The starting design was a nanobody directed at an anti-sigma factor antagonist from Heliobacteriaceae.

Target sequence: MGRVLELQTRELGSSKVVDIKGEIDGVGLDRFKAGLAEAGDAEGQSVILNFTDVMFISSSGLGALVAFYKQLRAQNRKLIVYGLRDVIRQVFEIVRLNKVMILVDTEEEALKLLEAEE

Starting nanobody: DVQLQESGGGSVQAGGSLTLSCTASGLTVENTVMGWYRQAPGKERELIATILSSGYANYKDSVQGRFIITRDNTGDNTKSTVTLQMNRLKPEDTAVYYCNTLDLKRVKKTWGQGTRVTVSS

Folding the sequences together gives this model.
Amino acid sequence: MGRVLELQTRELGSSKVVDIKGEIDGVGLDRFKAGLAEAGDAEGQSVILNFTDVMFISSSGLGALVAFYKQLRAQNRKLIVYGLRDVIRQVFEIVRLNKVMILVDTEEEALKLLEAEE
Amino acid sequence: DVQLQESGGGSVQAGGSLTLSCTASGLTVENTVMGWYRQAPGKERELIATILSSGYANYKDSVQGRFIITRDNTGDNTKSTVTLQMNRLKPEDTAVYYCNTLDLKRVKKTWGQGTRVTVSS
């Protein structure tokens, strides 16, 4: 209940990381979109989303995530999501986002994938 | 409670088209993924299409390009109607088709009663 969605953007190597905490629901949707937009501003940087503290994502939140993925892909930038809790990972699988997005377990894995591309 | 009402099944010759419809009420639309599954005789039920509240759709490869799922939501966030336009039907598409809702917050699926589609050669 009083779970305000929190997003903080930080630099990691040549990439941005967005740390996300809480629920990506109807109340949090605008804040989620704003945080993604902030991370997307730096043209050329790939983006890592830290989902370790994300407890829920709505159908509308998934839609916003897909739109962001398509934006970055159009700019030849990668989107990596890490730390999905089991129930959220199952949702990604049902809607087949695991077939579209790069999903890893840890920040270290995300960074290694981006370094290997370079 | 979620209530589902399906319609549109029937028999058609190969190459024909059918449209299935599913109206779901009692939803929280923004939390709900909708989709269609089918079950052919002797086979397991398989997911063939999903659609998010945003309208973003995904398809199983075997129906990609032939089937089109669309979703219309009411403005009060409680009701959605999903259609499945099935084109260039093949005998292999013969199955019972089930509308499905998944409430992501409750982690709860609701199933329609099933609609029979028969495609004769």

Residues are numbered sequentially along each chain, without an antibody numbering scheme, and mutations always refer to the binder. All structures here were modeled, and every verdict on binding is a prediction drawn from the modeled interface, not a measurement.

All three binding loops met the target. Binder Glu30 and Thr32 in CDR1 and Ser53 in CDR2 hydrogen-bonded to a helical site formed by target Ser59 and Ser60, while binder Val33 lay against target Val95. Elsewhere in CDR2, Leu52 touched target Leu62 and Val95, Tyr56 rested on target Val66 and Lys70, and Asn58 met target Arg96. In CDR3, Leu102 contacted target Ile94, Leu104 sat among target Phe56, Ser58, Ser59 and Val91, and Lys105 lay on target Phe56 while forming a salt bridge with target Glu23. This design was the first baseline.

Step 1, p.Tyr56Met + p.Leu104Tyr, was predicted to be highly deleterious. The pair removed an aromatic ring from beside target Val66 and Lys70 and introduced one near target Phe56 and Val91. The variant could not be placed reliably on the target, so neither mutation could be singled out.

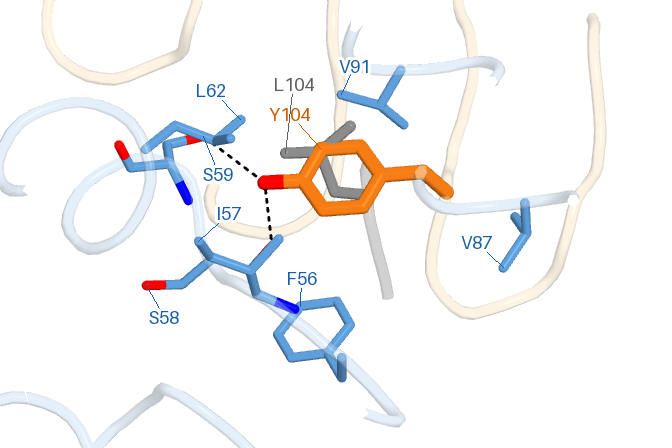
The p.Leu104Tyr site near target Phe56 and Val91, with the old side chain gray, the new one orange and target residues blue. Here and below, any dashes link polar atoms that lie close in one sampled model; a bond that most other predictions lack is treated as absent in the text.

With p.Ser53Asp + p.Lys105Arg in step 2, predicted binding was stronger. Asp53 kept the hydrogen bonds to target Ser59 and Ser60 and fitted more closely against them. Arg105 stayed on target Phe56, and its broad guanidinium group paired with target Asp25 as well as Glu23. Either gain could have outweighed the loss of binder Thr32's backbone bond. Both mutations entered the baseline, in which binder Tyr56 lay on target Val66 and Leu97, and binder Asn58 hydrogen-bonded to target Arg96.

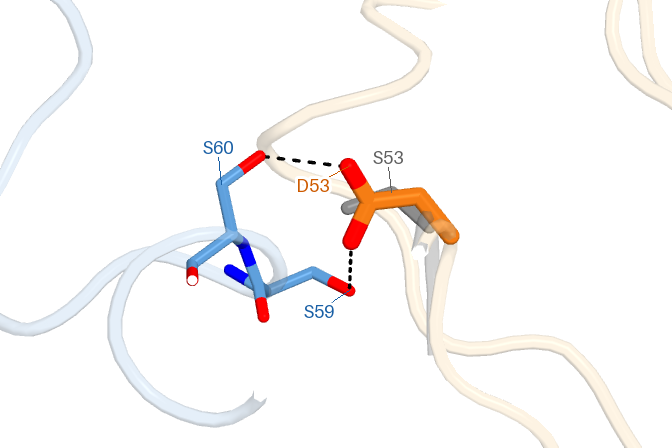
The p.Ser53Asp mutation beside target Ser59 and Ser60.

Step 3, p.Glu30Gln + p.Asn31Ile + p.Tyr56Ser, was predicted to destabilize the complex severely. Ile31 gained contact with target Phe56, but Gln30 lost the backbone bond to target Ser60, and binder Asn58 lost its bond to target Arg96. Ser56 only grazed target Val66, apparently too small to cover the hydrophobic surface that tyrosine had.

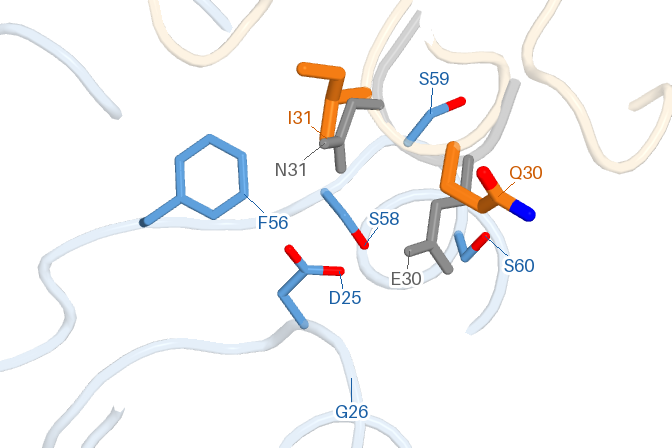
The p.Glu30Gln and p.Asn31Ile mutations near target Phe56, Ser59 and Ser60.

Predicted binding was weaker in step 4, p.Thr32Val + p.Leu52Val. Position 32 remained marginal, while the shorter Val52 touched target Ser59 and Leu62 but no longer Val95. Binder Glu30 and Asn58 also traded their bonds with target Ser60 and Arg96 for ones to the backbone of target Gly26 and Val95, suggesting that the loops had shifted.

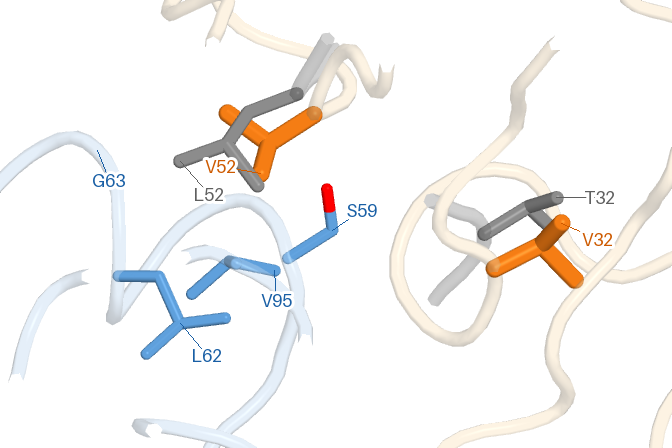
The p.Leu52Val and p.Thr32Val mutations with target Ser59, Leu62 and Val95.

In step 5, p.Asp53Ser + p.Tyr59His + p.Leu104Val was predicted to be very harmful. Ser53 kept the hydrogen bonds without aspartate's close fit, His59 gave up a faint contact with target Arg96, and Val104 fell short of target Ser59. These small losses may have added up, despite the return of binder Thr32's backbone bond.

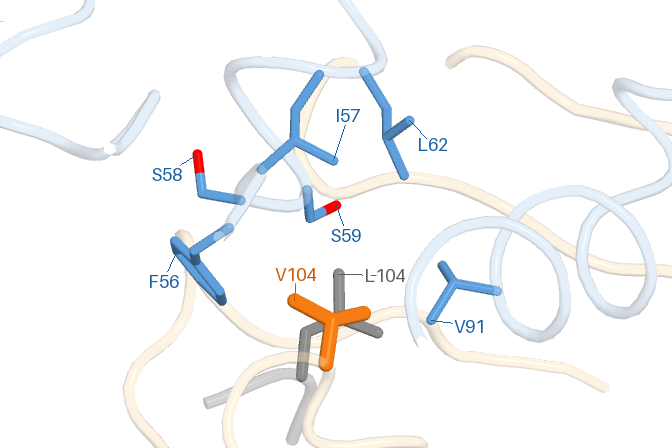
The p.Leu104Val mutation among target Phe56, Ser58, Ser59 and Val91.

Step 6 combined p.Glu30Lys + p.Leu52Val + p.Asn58Leu, and predicted binding was much weaker. Lys30 lost the backbone bond to target Ser60, and Val52 left both target Leu62 and Val95. Leu58, whose side chain cannot hydrogen-bond, moved from target Arg96 to Leu97. New contacts from binder Leu47 and Tyr56 evidently did not compensate.

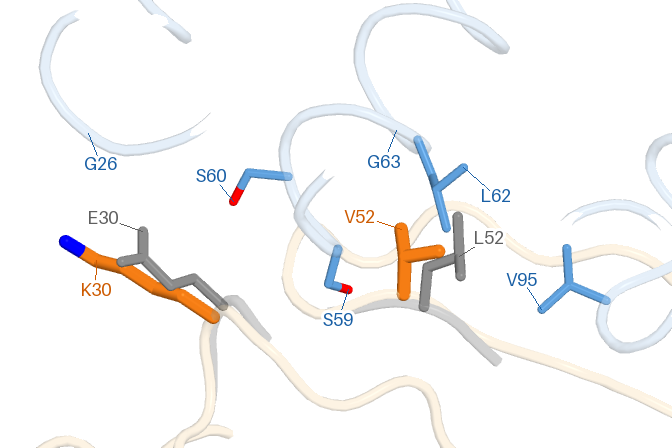
The p.Glu30Lys and p.Leu52Val mutations near target Ser59, Ser60 and Leu62.

The mutations of step 7, p.Asn31Ile + p.Tyr56Met + p.Leu104Lys, were predicted to be strongly deleterious. No dependable binding geometry emerged. Placing a charge where leucine had met target Phe56 and Val91 was plausibly costly, though this variant also shared the methionine at binder position 56 with step 1.

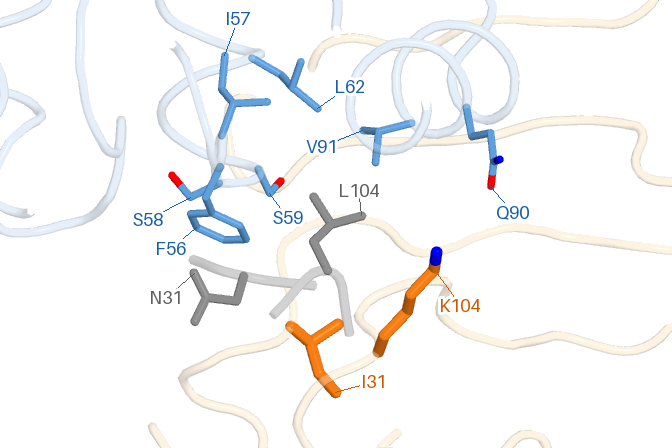
The p.Leu104Lys and p.Asn31Ile mutations laid onto the baseline pose, near target Phe56 and Val91.

Step 8, p.Leu52Phe + p.Asn58Tyr + p.Leu104Ile, was predicted to be essentially neutral. Ile104 kept all of leucine's partners, as suits a hydrophobic side chain of equal size. Phe52 left target Val95 and spread over Ser59, Leu62, Gly63 and Val66. Tyr58 exchanged target Arg96 for Leu97 and a bond to the Val95 backbone, while binder Glu30 lost its bond to target Ser60. Gains and losses may have canceled, and the baseline stood.

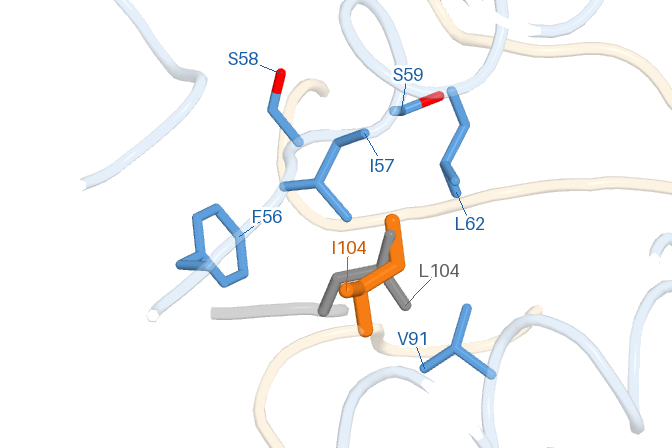
The p.Leu104Ile mutation with target Phe56, Ser58, Ser59 and Val91.

In step 9, p.Glu30Ser + p.Val33Ile was predicted to stabilize the complex. Ser30 retained the backbone bonds to target Ser59 and Ser60, and Ile33 stayed on target Val95, while binder Leu102 drew away from target Ile94. The contacts did not explain the gain, although isoleucine may have filled its space better. Both mutations were carried forward. In this baseline, binder Leu52 rested chiefly on target Leu62, and binder Asn58 bonded to the target's Val95 backbone.

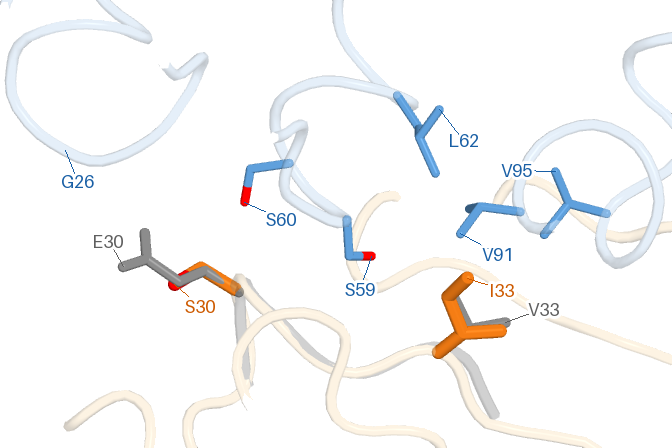
The p.Glu30Ser and p.Val33Ile mutations near target Ser59, Ser60 and Val95.

Predicted binding became far weaker with step 10, p.Tyr56Arg + p.Arg105Tyr. The model found no convincing arrangement for the complex. Chemically, the exchange put a positive charge by target Val66 and Leu97, near Lys70, and removed the one that had paired with target Glu23 and Asp25.

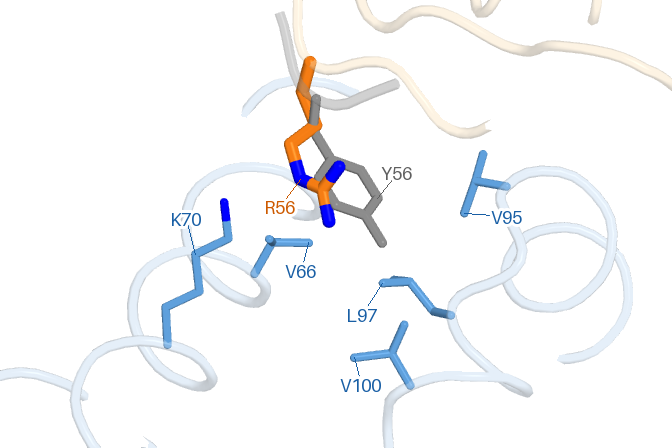
The p.Tyr56Arg mutation beside target Val66, Lys70 and Leu97.

Step 11, p.Ile33Val + p.Asp53Ser + p.Tyr59Met, was predicted to be harmful. Val33 still touched target Val95, but Ser53 again lacked the close fit against target Ser59 and Ser60, and Met59 made no lasting contact. Binder Leu52 and Leu102 regained target Val95 and Ile94. The result was consistent with the two reversions undoing earlier gains, though the lost tyrosine could also have mattered.

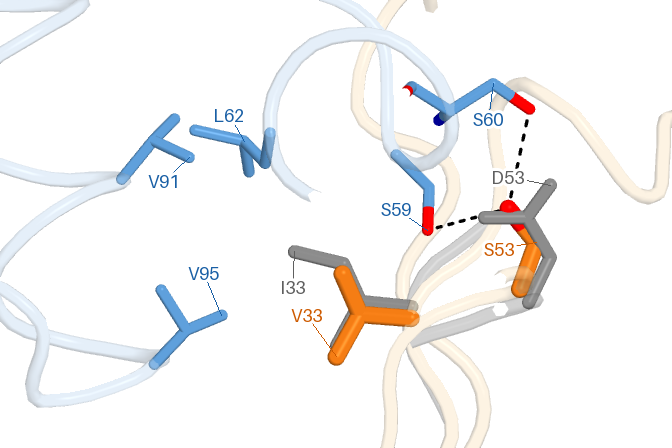
The p.Asp53Ser and p.Ile33Val mutations with target Ser59, Ser60 and Val95.

For step 12, p.Tyr56Leu + p.Asn58Arg + p.Leu102Ala, the prediction was a sharply destabilized complex. Its geometry was too uncertain to read contacts from. Binder Leu102 had only skimmed target Ile94, so likelier causes were the missing ring at position 56 or the new arginine facing the like charge of target Arg96.

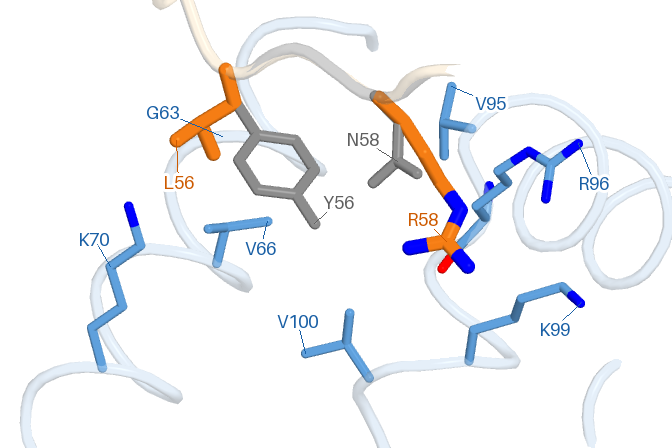
The p.Asn58Arg and p.Tyr56Leu mutations laid onto the baseline pose, near target Val66 and Arg96.

Step 13 introduced p.Leu52Tyr + p.Tyr59His, which was predicted to be highly deleterious. Tyr52 covered the same target residues as phenylalanine had in step 8, and His59 lost touch with the target. Binder Ser30, Tyr56 and Asn58 lost contacts with target Ser60, Leu97 and Arg96, respectively. Since phenylalanine had been tolerated, ring size alone was an unlikely cause; the added hydroxyl or the change at position 59 may have been responsible.

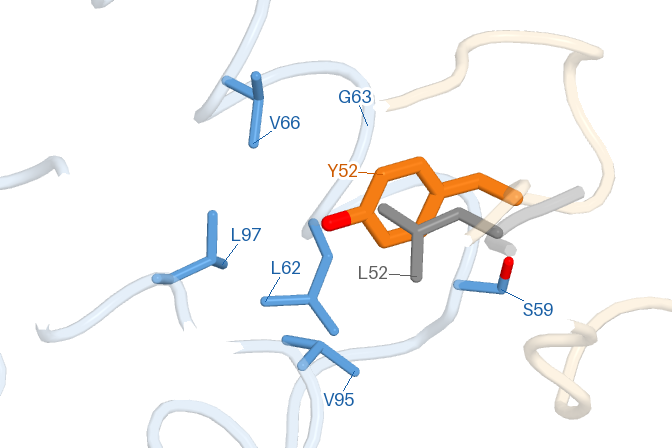
The p.Leu52Tyr mutation over target Ser59, Leu62, Gly63 and Val66.

Much weaker binding was predicted for step 14, p.Thr32Ile + p.Tyr59Arg + p.Leu104Gln. Ile32 and Arg59 stayed at the fringe of the interface. Gln104 hydrogen-bonded to the backbone of target Ile57 and Ser59 but lost Val91. New hydrogen bonds may not repay the cost of burying a polar group and giving up hydrophobic contact.

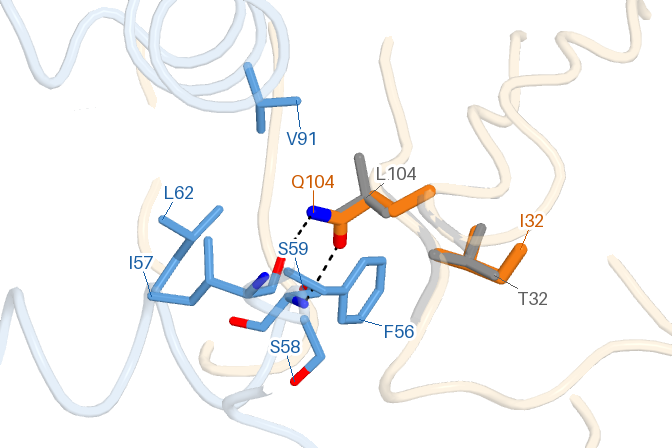
The p.Leu104Gln and p.Thr32Ile mutations near target Phe56, Ile57, Ser59 and Val91.

Step 15, p.Ile33Pro + p.Leu52Met + p.Asp53Arg, was predicted to be very harmful. The nanobody had no well-defined position on the target. Proline could have distorted CDR1, and a long, positive arginine seemed ill suited to replace the compact aspartate at target Ser59 and Ser60.

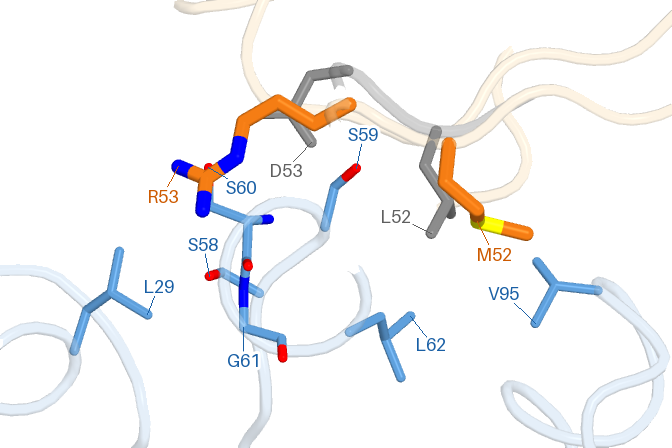
The p.Leu52Met and p.Asp53Arg mutations laid onto the baseline pose, by target Ser59, Ser60 and Leu62.

In step 16, p.Ser54His + p.Arg105Trp made predicted binding far weaker. His54 gave up only a glancing contact with target Gly63. Trp105 lay against target Glu23 and Phe56 but could not form the salt bridges to Glu23 and Asp25. As in step 10, an aromatic ring appeared to be a poor substitute for positive charge.

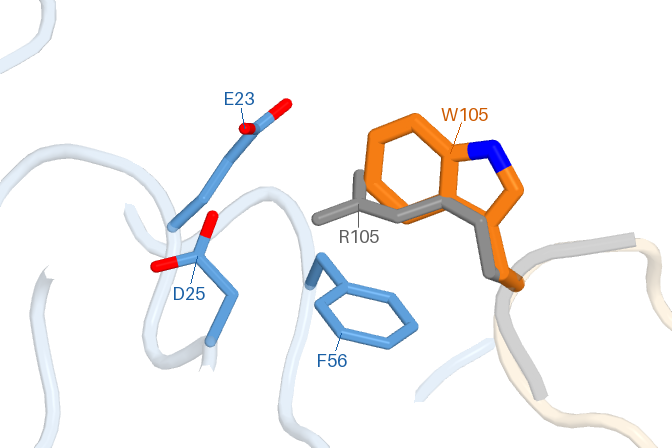
The p.Arg105Trp mutation with target Glu23, Asp25 and Phe56.

Step 17, p.Val29Phe + p.Leu52Ile + p.Asp53Glu, was predicted to destabilize the complex greatly. Phe29 remained peripheral, and Ile52 kept target Leu62. Glu53 preserved the negative charge but lost the close fit and the side-chain bonds to target Ser59 and the Ser60 backbone. One extra methylene probably carried the carboxylate past its best position.

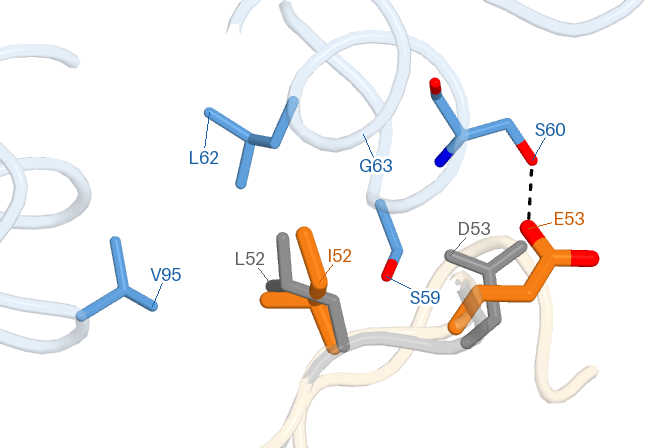
The p.Asp53Glu and p.Leu52Ile mutations near target Ser59, Ser60 and Leu62.

The combination in step 18, p.Thr32Tyr + p.Leu52Pro + p.Tyr59Arg, was predicted to be strongly deleterious. Tyr32 gained a backbone bond to target Ser59, but Pro52 slipped from target Leu62 to Gly63, and Arg59 held no stable contact. Binder Ser30 and Asp53 lost bonds to the target serines, and binder Tyr56 left target Leu97, as might follow if proline had reshaped CDR2.

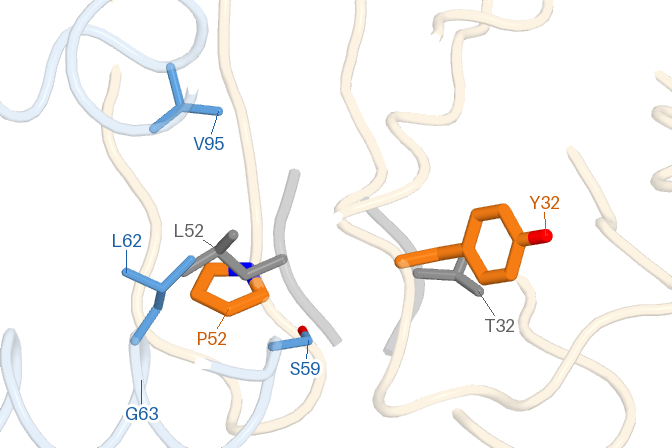
The p.Leu52Pro and p.Thr32Tyr mutations with target Ser59, Leu62 and Gly63.

Step 19, p.Asn58Ser + p.Arg106Ser + p.Val107Met, was predicted to be beneficial. Binder Ser58 kept the bond to the target's Val95 backbone and the contact with Arg96, and position 106 stayed clear of the target. Met107 reached target Val87 and Val91, where valine had made no lasting contact. That added hydrophobic coverage was the most visible explanation, although it was not tested alone. All three mutations were kept.

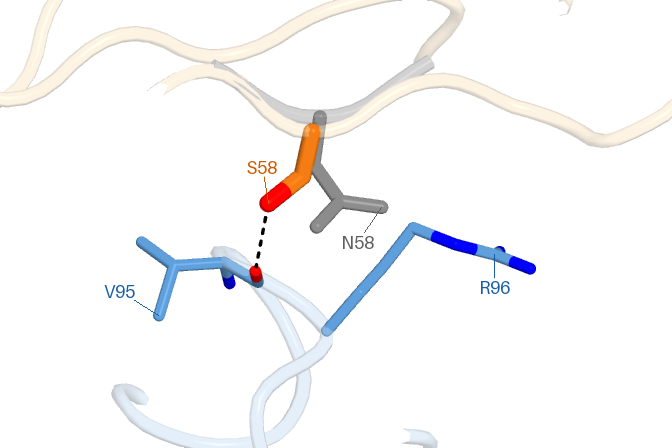
The p.Asn58Ser mutation beside target Val95 and Arg96.

This variant was the best overall, with a confidently modeled interface and far stronger predicted binding than the start. It carried p.Glu30Ser + p.Val33Ile + p.Ser53Asp + p.Asn58Ser + p.Lys105Arg + p.Arg106Ser + p.Val107Met. Unchanged binder residues also took part: Leu47 and Thr50 lay against target Ile94, while the Tyr59 backbone hydrogen-bonded to target Arg96 and framework Asp61 formed a salt bridge with it.

Final nanobody: DVQLQESGGGSVQAGGSLTLSCTASGLTVSNTIMGWYRQAPGKERELIATILDSGYASYKDSVQGRFIITRDNTGDNTKSTVTLQMNRLKPEDTAVYYCNTLDLRSMKKTWGQGTRVTVSS

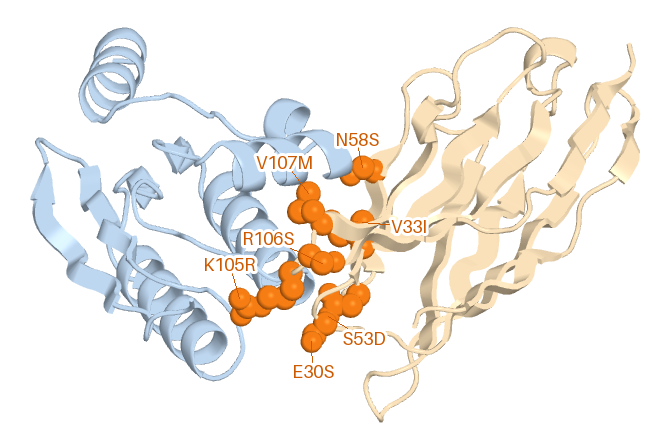
The whole final complex, with the target pale blue, the binder pale orange and side chains that differ from the start as orange spheres.

The predictions favored a binder that covered this target's hydrophobic surface while matching the polar sites around it. At target Ser59 and Ser60, that meant backbone bonds from binder position 30 and a short aspartate at 53. Target Glu23 and Asp25 suited arginine at 105, and the target's Val95 backbone suited a small hydrogen-bonding residue at 58. The preferred hydrophobic partners were leucine or isoleucine at 104 for target Phe56 and Val91, methionine at 107 for target Val87 and Val91, isoleucine at 33 for target Val95, and leucine, or perhaps phenylalanine, at 52 for target Leu62. Binder Tyr56 covered target Val66, Lys70 and Leu97, and every variant that replaced it, or binder Tyr59, had weaker predicted binding.

The predictions disfavored polar, shorter or much bulkier residues at binder position 104, valine or proline at 52, longer side chains at 53, and loss of the positive charge at 105. Because mutations always came in groups, each of these preferences remained an inference from the pattern across steps.